Interviewer: The target is the leucine-responsive regulatory protein from Marinomonas spartinae.

Target sequence: MRCSETPCWQRLKRLEEEGIITDYQASLDRRKLGFGVMAFVQLTCNQHDADTTQTFEHMIQQCDNVLSCHNTTGEADFLLQVVAKDLDDYRRFVDQVLRKLPGVSAIASNMSLRELKASTRLSL

Starting nanobody: QVQLQESGGGLVQPGGSLRLSCAASGSISDDTTMGWYRQPPGKQREWVATILDPDYKFYADSVKGRFAISRDNAKNTVYLQMNDLKPEDTAVYYCNADDDDGSSWGQGTQVTVSS

Co-folded model of the target and the binder:
Amino acid sequence: MRCSETPCWQRLKRLEEEGIITDYQASLDRRKLGFGVMAFVQLTCNQHDADTTQTFEHMIQQCDNVLSCHNTTGEADFLLQVVAKDLDDYRRFVDQVLRKLPGVSAIASNMSLRELKASTRLSL
Amino acid sequence: QVQLQESGGGLVQPGGSLRLSCAASGSISDDTTMGWYRQPPGKQREWVATILDPDYKFYADSVKGRFAISRDNAKNTVYLQMNDLKPEDTAVYYCNADDDDGSSWGQGTQVTVSS
């Protein structure tokens, strides 16, 4: 079976132009990269003014070990997905970065024990 | 309540350098976040840089690679070294201290980058 490269290329280009495909990313094995810890971190904030929020958001964007950050409903304000080499590395990140983020008043860590399903791909 | 005093602003040509200083009076804890903001003419105040400790420094994309934040704990002073200045960097620069009790702001220092 042969698929012409031109029709496939045109289909991909159209999805990119329409914004349905936002990027291309390889799926990596975090343990082989040395990240033995995954944590889901809830942050509670007691300051919500524009300057505090802007600074918080910019600082989170620069933390390469924060895989995601969502403003959520419920008791906590933000839910983060954080990777670290080991628990000592994670503790240092909490103490030296997360605890010092502007507006943060409480931190709750939930360590991932086993990843049963971890994909951001949508089924089409 | 921390009181903040900025200095070091002025007029500089494009490509030039300035070093801003922010002297803090009163007690600053290790948990106090220090940073710089700026307000360009006719625009809202925007974040520039933050220092948590010597190992953790954060910059806005527009200044990354050109500006460097640092602090001298013995002098209770935070610095912003600004290199390769551009007309777009023209603004009033404000020092900020943020802790559990809230934010403290300095009065601002004018930086003008013009031919």

Designer: Every structure here, and every verdict on whether an edit helps binding, is computed rather than measured.

Interviewer: Numbering sequentially along each chain, the first round is Asp30Tyr/Asp99His. In the binder, Asp30 of CDR1 grazes target Lys100, and the backbone of Asp99 in CDR3 hydrogen-bonds to target Gln47. What happens?

Designer: Predicted binding is essentially unchanged, so the starting design remains the current lead. Neither new residue holds a lasting contact, which suggests the old ones contribute little.

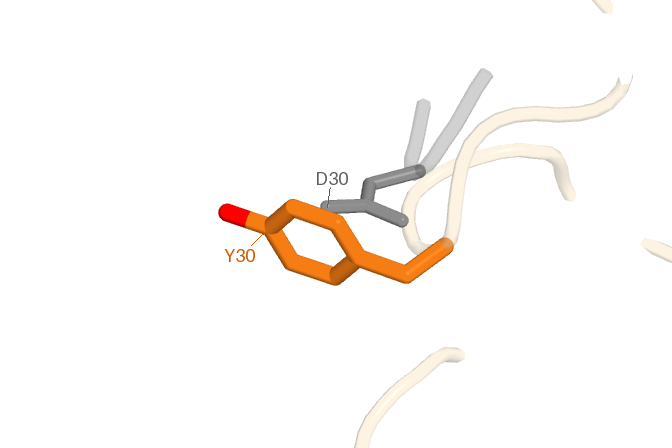
Asp30Tyr, with the old side chain gray and the new one orange; target residues, blue in these close-ups, are too distant to appear here. The close-ups each come from a single predicted structure, whose polar contacts are dashed; some don't hold up in repeat predictions, and the text doesn't count them.

Interviewer: What about Ser103Asn? This CDR3 serine only brushes target Gln47 and Thr52.

Designer: The variant is a better predicted binder and becomes the current lead. Asn103 hydrogen-bonds to target Gln47, and the backbone of binder Trp47 gains a bond to target Gln54. The longer amide probably reaches a polar partner that serine cannot engage well.

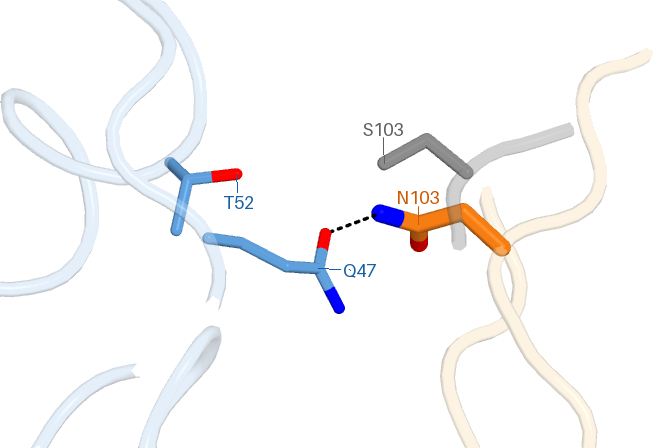
Ser103Asn with target Gln47 and Thr52.

Interviewer: Next is Asp53Thr in CDR2, where the aspartate's backbone hydrogen-bonds to target Lys100.

Designer: It scores about level, and the edit is not kept. Thr53 only skims target Gln96 and Lys100, while binder Pro54 loses its packing against Gln96 and binder Tyr56 its hydrogen bond there. These contacts appear dispensable.

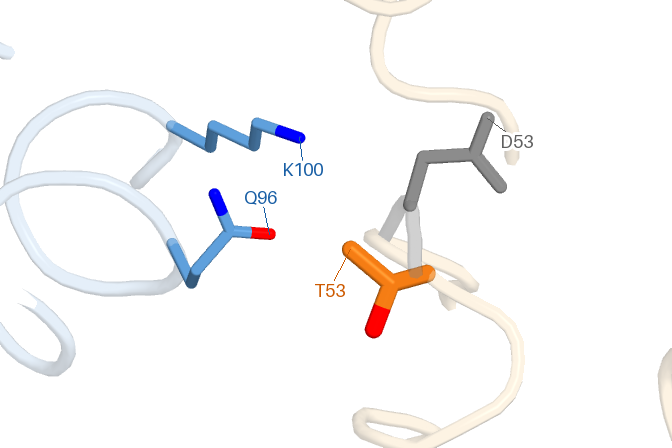
Asp53Thr with target Gln96 and Lys100.

Interviewer: And Phe58Gln/Asn103Tyr? Phe58 in CDR2 rests against target Met59, Gln62 and Cys63, and Asn103 has its bond to target Gln47.

Designer: Predicted binding is sharply reduced, and the pair is discarded. No reliable binding arrangement emerges, so I can't describe new contacts. Losing a hydrophobic ring could be responsible, as could replacing a small amide with a bulky tyrosine.

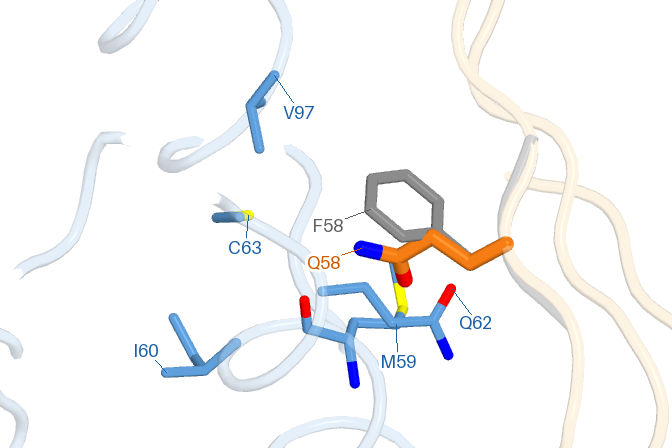
Phe58Gln, superimposed on the earlier design's pose, with target Met59, Gln62 and Cys63.

Interviewer: How does Asp30Thr fare? In the current lead, the backbone of Asp30 hydrogen-bonds to target Lys100.

Designer: Predicted binding stays much the same, as does the lead. Thr30 makes only glancing contact with that lysine, so neither the bond nor the negative charge seems important.

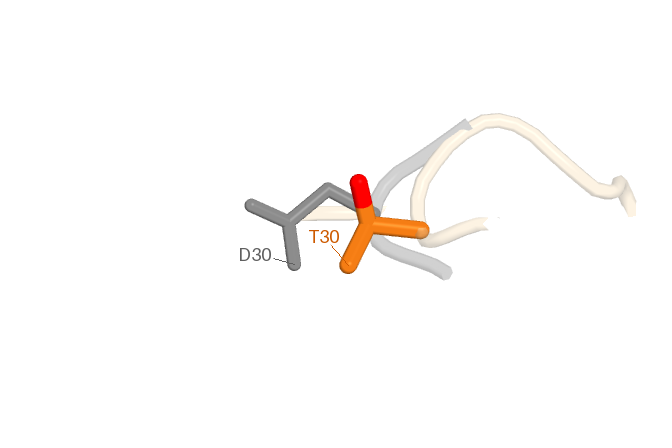
Asp30Thr, with no target residue near enough to draw.

Interviewer: Then comes Thr33Gly/Asp53Thr/Asp98Arg. Thr33 in CDR1 hydrogen-bonds to the backbone of target Lys100, Asp53 bonds to that lysine through its own backbone, and Asp98 in CDR3 lightly touches target Gln47, Pro102 and Gly103.

Designer: The combination roughly ties with the current lead, which stays. Gly33 has no persistent contact, Thr53 settles against target Gln96, and Arg98 against target Pro102. Binder Trp47 loses its bond to target Gln54, and binder Pro54 and Tyr56 their packing and bond, respectively, with Gln96. Gains and losses may cancel.

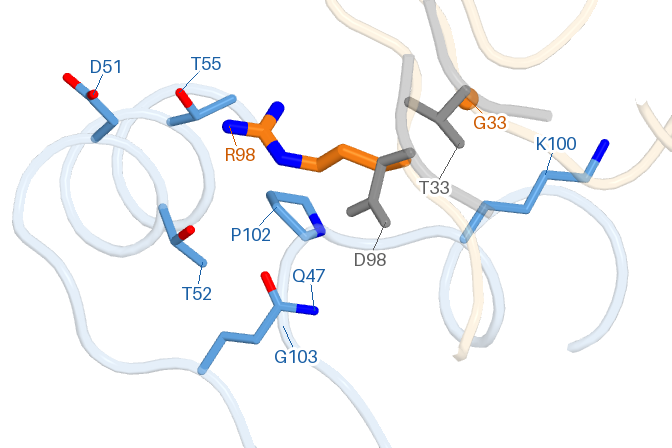
Asp98Arg and Thr33Gly with target residues including Gln47, Lys100, Pro102 and Gly103.

Interviewer: What does Thr33Ile do, replacing that same threonine bonded to the backbone of target Lys100?

Designer: It is predicted to destabilize the complex severely and is dropped. The binder can't be placed with any certainty. Since glycine is tolerated here, albeit alongside other edits, crowding by the larger isoleucine is a likelier cause than the missing hydrogen bond.

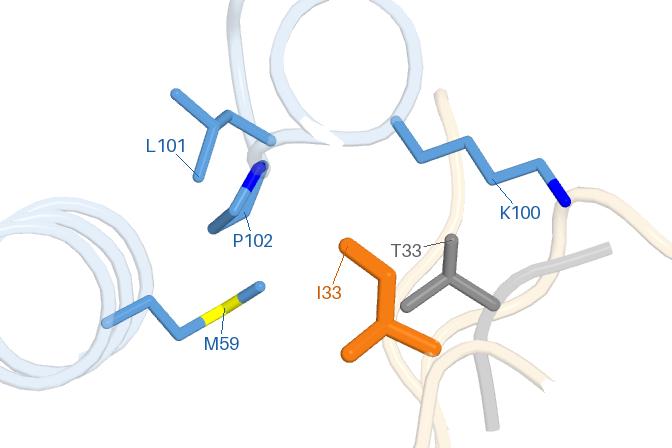
Thr33Ile with target Met59, Lys100, Leu101 and Pro102.

Interviewer: Phe58Tyr adds a hydroxyl to the ring lying against target Met59, Gln62 and Cys63. With what result?

Designer: It is a poorer predicted binder, so phenylalanine stays. Tyr58 keeps Met59 and Gln62 but loses Cys63. Binder Asp53 also gives up its bond to target Lys100, and binder Pro54 its contact with target Gln96. The hydroxyl may fit badly in this largely nonpolar spot, nudging CDR2 aside.

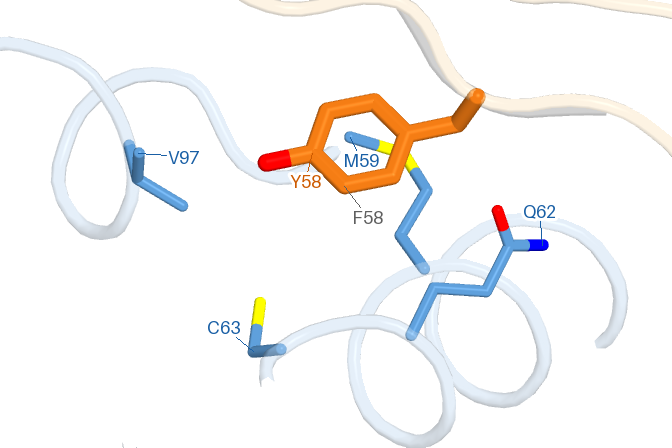
Phe58Tyr with target Met59, Gln62, Cys63 and Val97.

Interviewer: Now Thr50Leu. This CDR2 threonine sits against Met59, on a target helix.

Designer: The variant is far inferior by the score and is set aside. Its placement is too uncertain to read contacts from. Leucine ordinarily suits a methionine neighbor, so I suspect there is too little room for it.

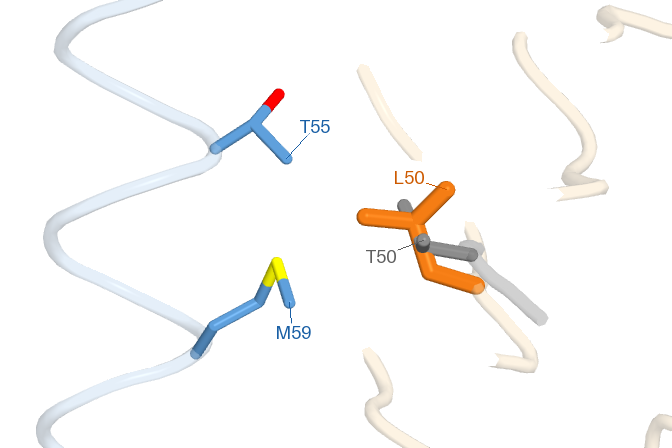
Thr50Leu with target Thr55 and Met59.

Interviewer: And Leu52Tyr, also in CDR2? The leucine nestles among target Met59, Val97 and Lys100.

Designer: Predicted binding is greatly reduced, and leucine stays. No dependable model of the complex results. Leucine bridges nonpolar surfaces on two target helices, probably including the lysine's hydrocarbon stem, and a long, rigid ring with a polar tip may not fit between them.

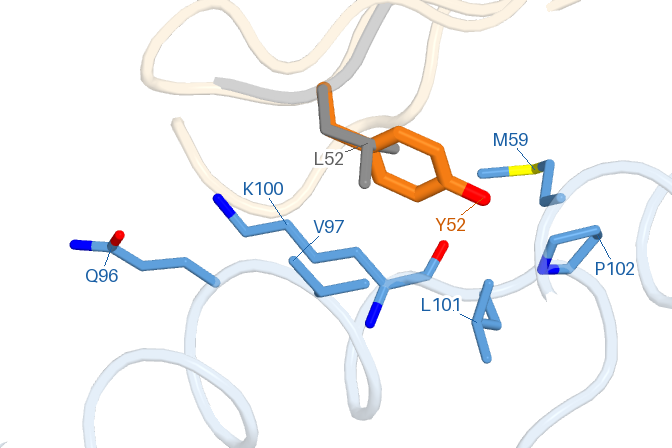
Leu52Tyr, superimposed on the earlier design's pose, with target residues including Met59, Val97 and Lys100.

Interviewer: Met34Leu changes a CDR1 residue that has no regular contact with the target. Does it matter?

Designer: Predicted binding is about unchanged, and the current lead stands. Leu34 doesn't engage the target either, though binder Leu52 loses touch with target Val97. This position usually faces a nanobody's core, where leucine is a conservative replacement.

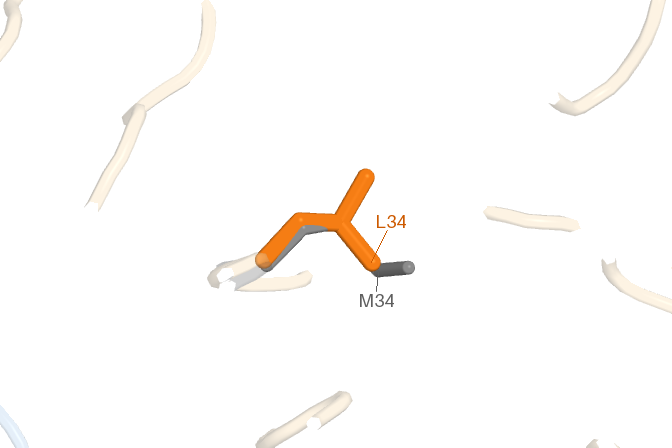
Met34Leu, with no target residue close enough to show.

Interviewer: The next round is Asp30Arg/Phe58Ile/Asn103Val. The old residues supply the backbone bond to target Lys100, the packing against target Met59, Gln62 and Cys63, and the bond to target Gln47, respectively.

Designer: This is a much poorer predicted binder, and none of it carries forward. No trustworthy pose is found. Isoleucine may be a poor substitute for a flat ring, valine has no hydrogen-bonding side chain, and arginine brings positive charge near a lysine, but the effects can't be separated.

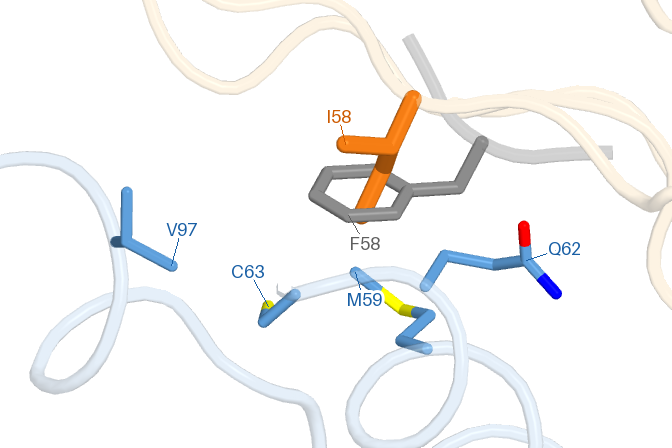
Phe58Ile with target Met59, Gln62, Cys63 and Val97.

Interviewer: What about Leu52Thr, at the leucine that contacts target Met59, Val97 and Lys100?

Designer: It is predicted to destabilize the complex and isn't adopted. The threonine hydrogen-bonds to the backbone of target Gln96 and still touches Lys100, but leaves Met59 and Val97. Binder Trp47, Tyr56 and Asn103 lose hydrogen bonds too. A new polar bond apparently can't replace the hydrophobic packing. With tyrosine also unfavorable, the site seems to want a medium-sized nonpolar residue.

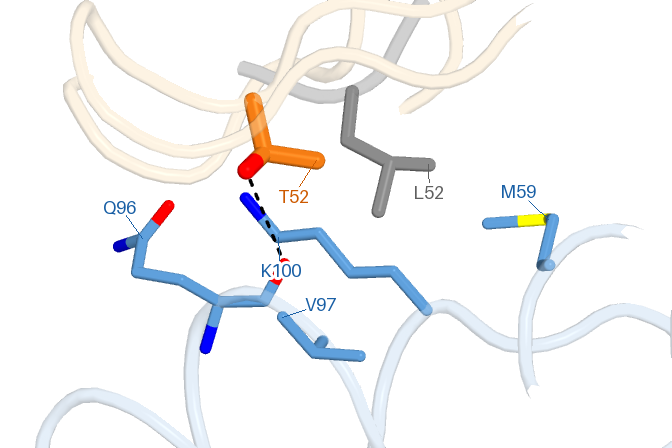
Leu52Thr with target Met59, Gln96, Val97 and Lys100.

Interviewer: Now Asp30Tyr/Tyr59Phe. Both old residues hydrogen-bond through their backbones, Asp30 to target Lys100 and Tyr59, in CDR2, to target Gln62.

Designer: The pair is inferior by the score, so the current lead holds. Phe59 keeps the backbone bond, while Tyr30 merely grazes Lys100. Binder Trp47 and Asn103 lose their bonds to target Gln54 and Gln47. Those losses may matter, but the contacts don't reveal which edit causes them.

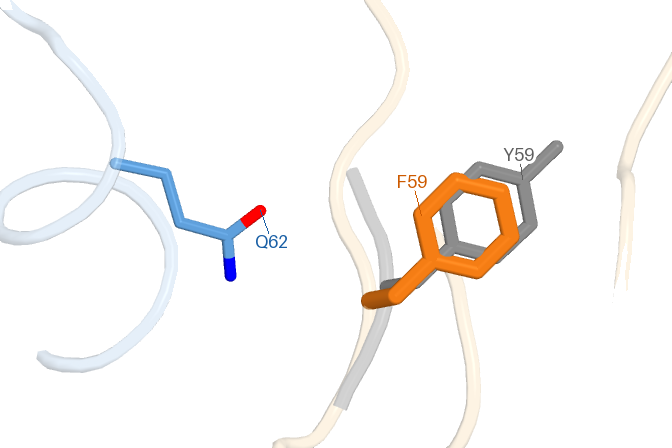
Tyr59Phe with target Gln62.

Interviewer: How about Phe58Asn, replacing the ring that covers target Met59, Gln62 and Cys63?

Designer: Predicted binding is reduced by a wide margin, and the edit is rejected. There is no credible pose to inspect. This time the edit stands alone, so position 58 itself matters. Taken with the glutamine, isoleucine and tyrosine variants, it suggests a need for a flat, wholly nonpolar ring.

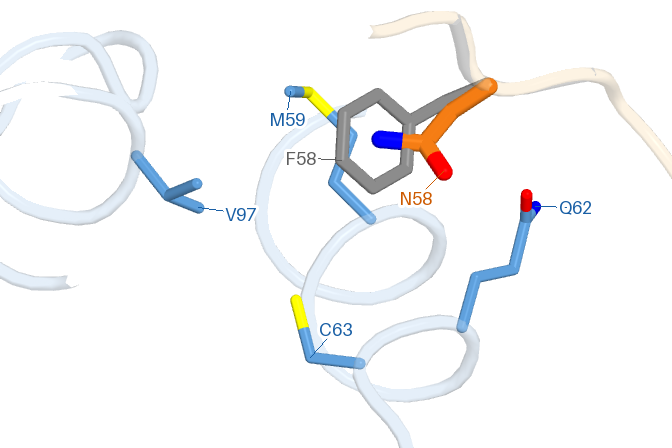
Phe58Asn, superimposed on the earlier design's pose, with target Met59, Gln62, Cys63 and Val97.

Interviewer: Next, Asp98Trp in CDR3. The aspartate makes only faint contact with target Gln47, Pro102 and Gly103.

Designer: Predicted binding is improved, making this the current lead. Trp98 lies against Pro102 and Gly103 and hydrogen-bonds to Gln47. Proline and glycine offer a loop surface well suited to a broad ring, and the indole can also donate a hydrogen bond. Arginine reaches Pro102 too, in a combination that only ties, so the gain may depend on this fuller fit.

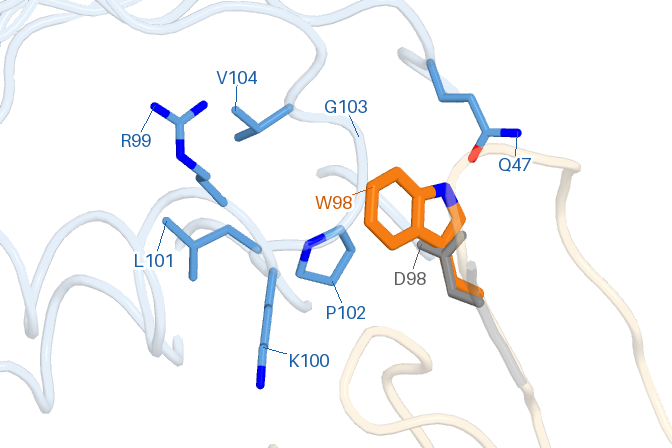
Asp98Trp with target residues including Gln47, Leu101, Pro102 and Gly103.

Interviewer: What happens with Met34Leu/Asp53Thr on this lead? Met34 still makes no regular target contact, and the backbone of Asp53 bonds to target Lys100.

Designer: The pair is superior by the score and takes over as the current lead. Leu34 stays clear of the target, and Thr53 just brushes target Gln96 and Lys100, so the contacts don't explain the gain. Each edit alone is neutral before Trp98 arrives, so the benefit may depend on their pairing or on the new background.

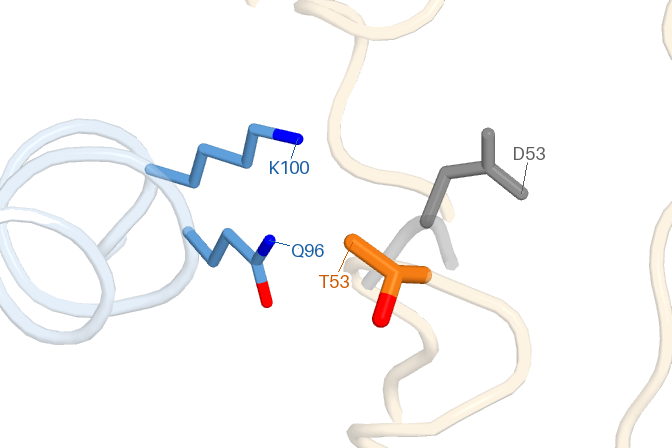
Asp53Thr with target Gln96 and Lys100.

Interviewer: And Asp31Phe/Thr33Ala/Asp100Gly? Asp31 in CDR1 skims target Lys100, Thr33 bonds to that lysine's backbone, and binder Asp100 in CDR3 has no lasting contact.

Designer: Together they are predicted to stabilize the complex, and all carry forward. Ala33 packs against target Pro102, Gly100 lightly touches target Asn46 and Val104, and Phe31 makes no consistent contact. Binder Thr32 now rests on target Lys100 and bonds to its backbone, while binder Asp30 loses its bond there. Framework Tyr37 bonds to the backbone of target Asp51, as in the starting design. A smaller residue at 33 may let CDR1 settle differently, but no single edit can take the credit.

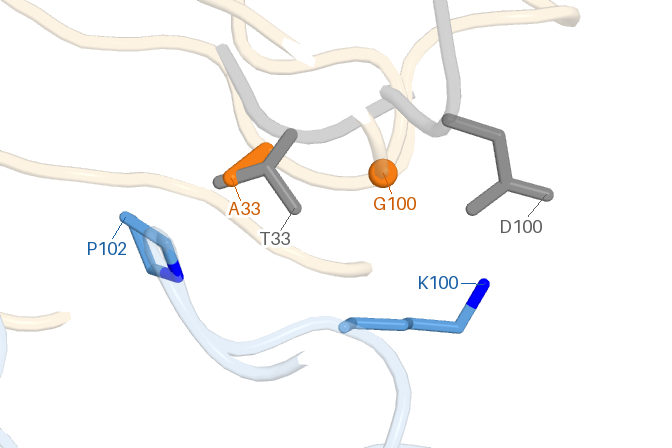
Thr33Ala and Asp100Gly with target Lys100 and Pro102.

Interviewer: Which design is best overall?

Designer: That last one, carrying Asp31Phe/Thr33Ala/Met34Leu/Asp53Thr/Asp98Trp/Asp100Gly/Ser103Asn. It is a far better predicted binder than the start, with a confidently modelled interface.

Final nanobody: QVQLQESGGGLVQPGGSLRLSCAASGSISDFTALGWYRQPPGKQREWVATILTPDYKFYADSVKGRFAISRDNAKNTVYLQMNDLKPEDTAVYYCNAWDGDGNSWGQGTQVTVSS

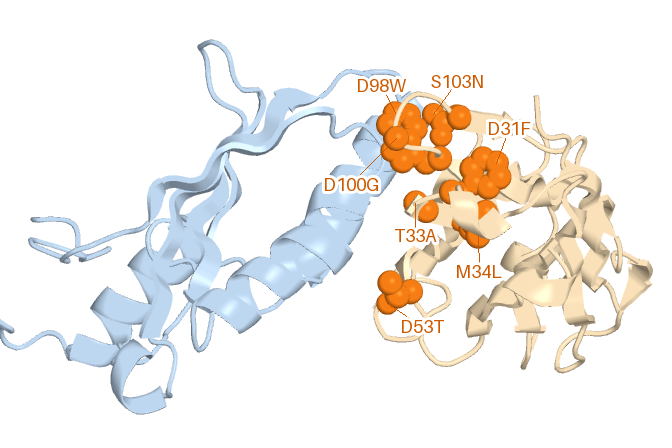
The whole final complex, with the target pale blue, the binder pale orange and the side chains that differ from the start as orange spheres.

Interviewer: So what does this target want from a binder?

Designer: The predictions favor a snug, mostly nonpolar fit around target Met59 and Val97, using a ring at binder Phe58, a medium aliphatic chain at Leu52 and a compact residue at Thr50. They favor tryptophan at binder 98, over the target's Pro102 and Gly103 loop, and a small residue at binder 33. Asparagine suits binder 103, where it ends up bonded to target Thr52.

The framework contributes too, though no edit tests it. Binder Tyr37, Arg45 and Trp105 gather around target Asp51, with Arg45 forming a salt bridge, and binder Trp47 lies along target Thr55, His58 and Met59.

The predictions argue against extra bulk at binder 33, 50 or 52, against polar groups at 52 or 58, and against giving up hydrophobic packing for a hydrogen bond.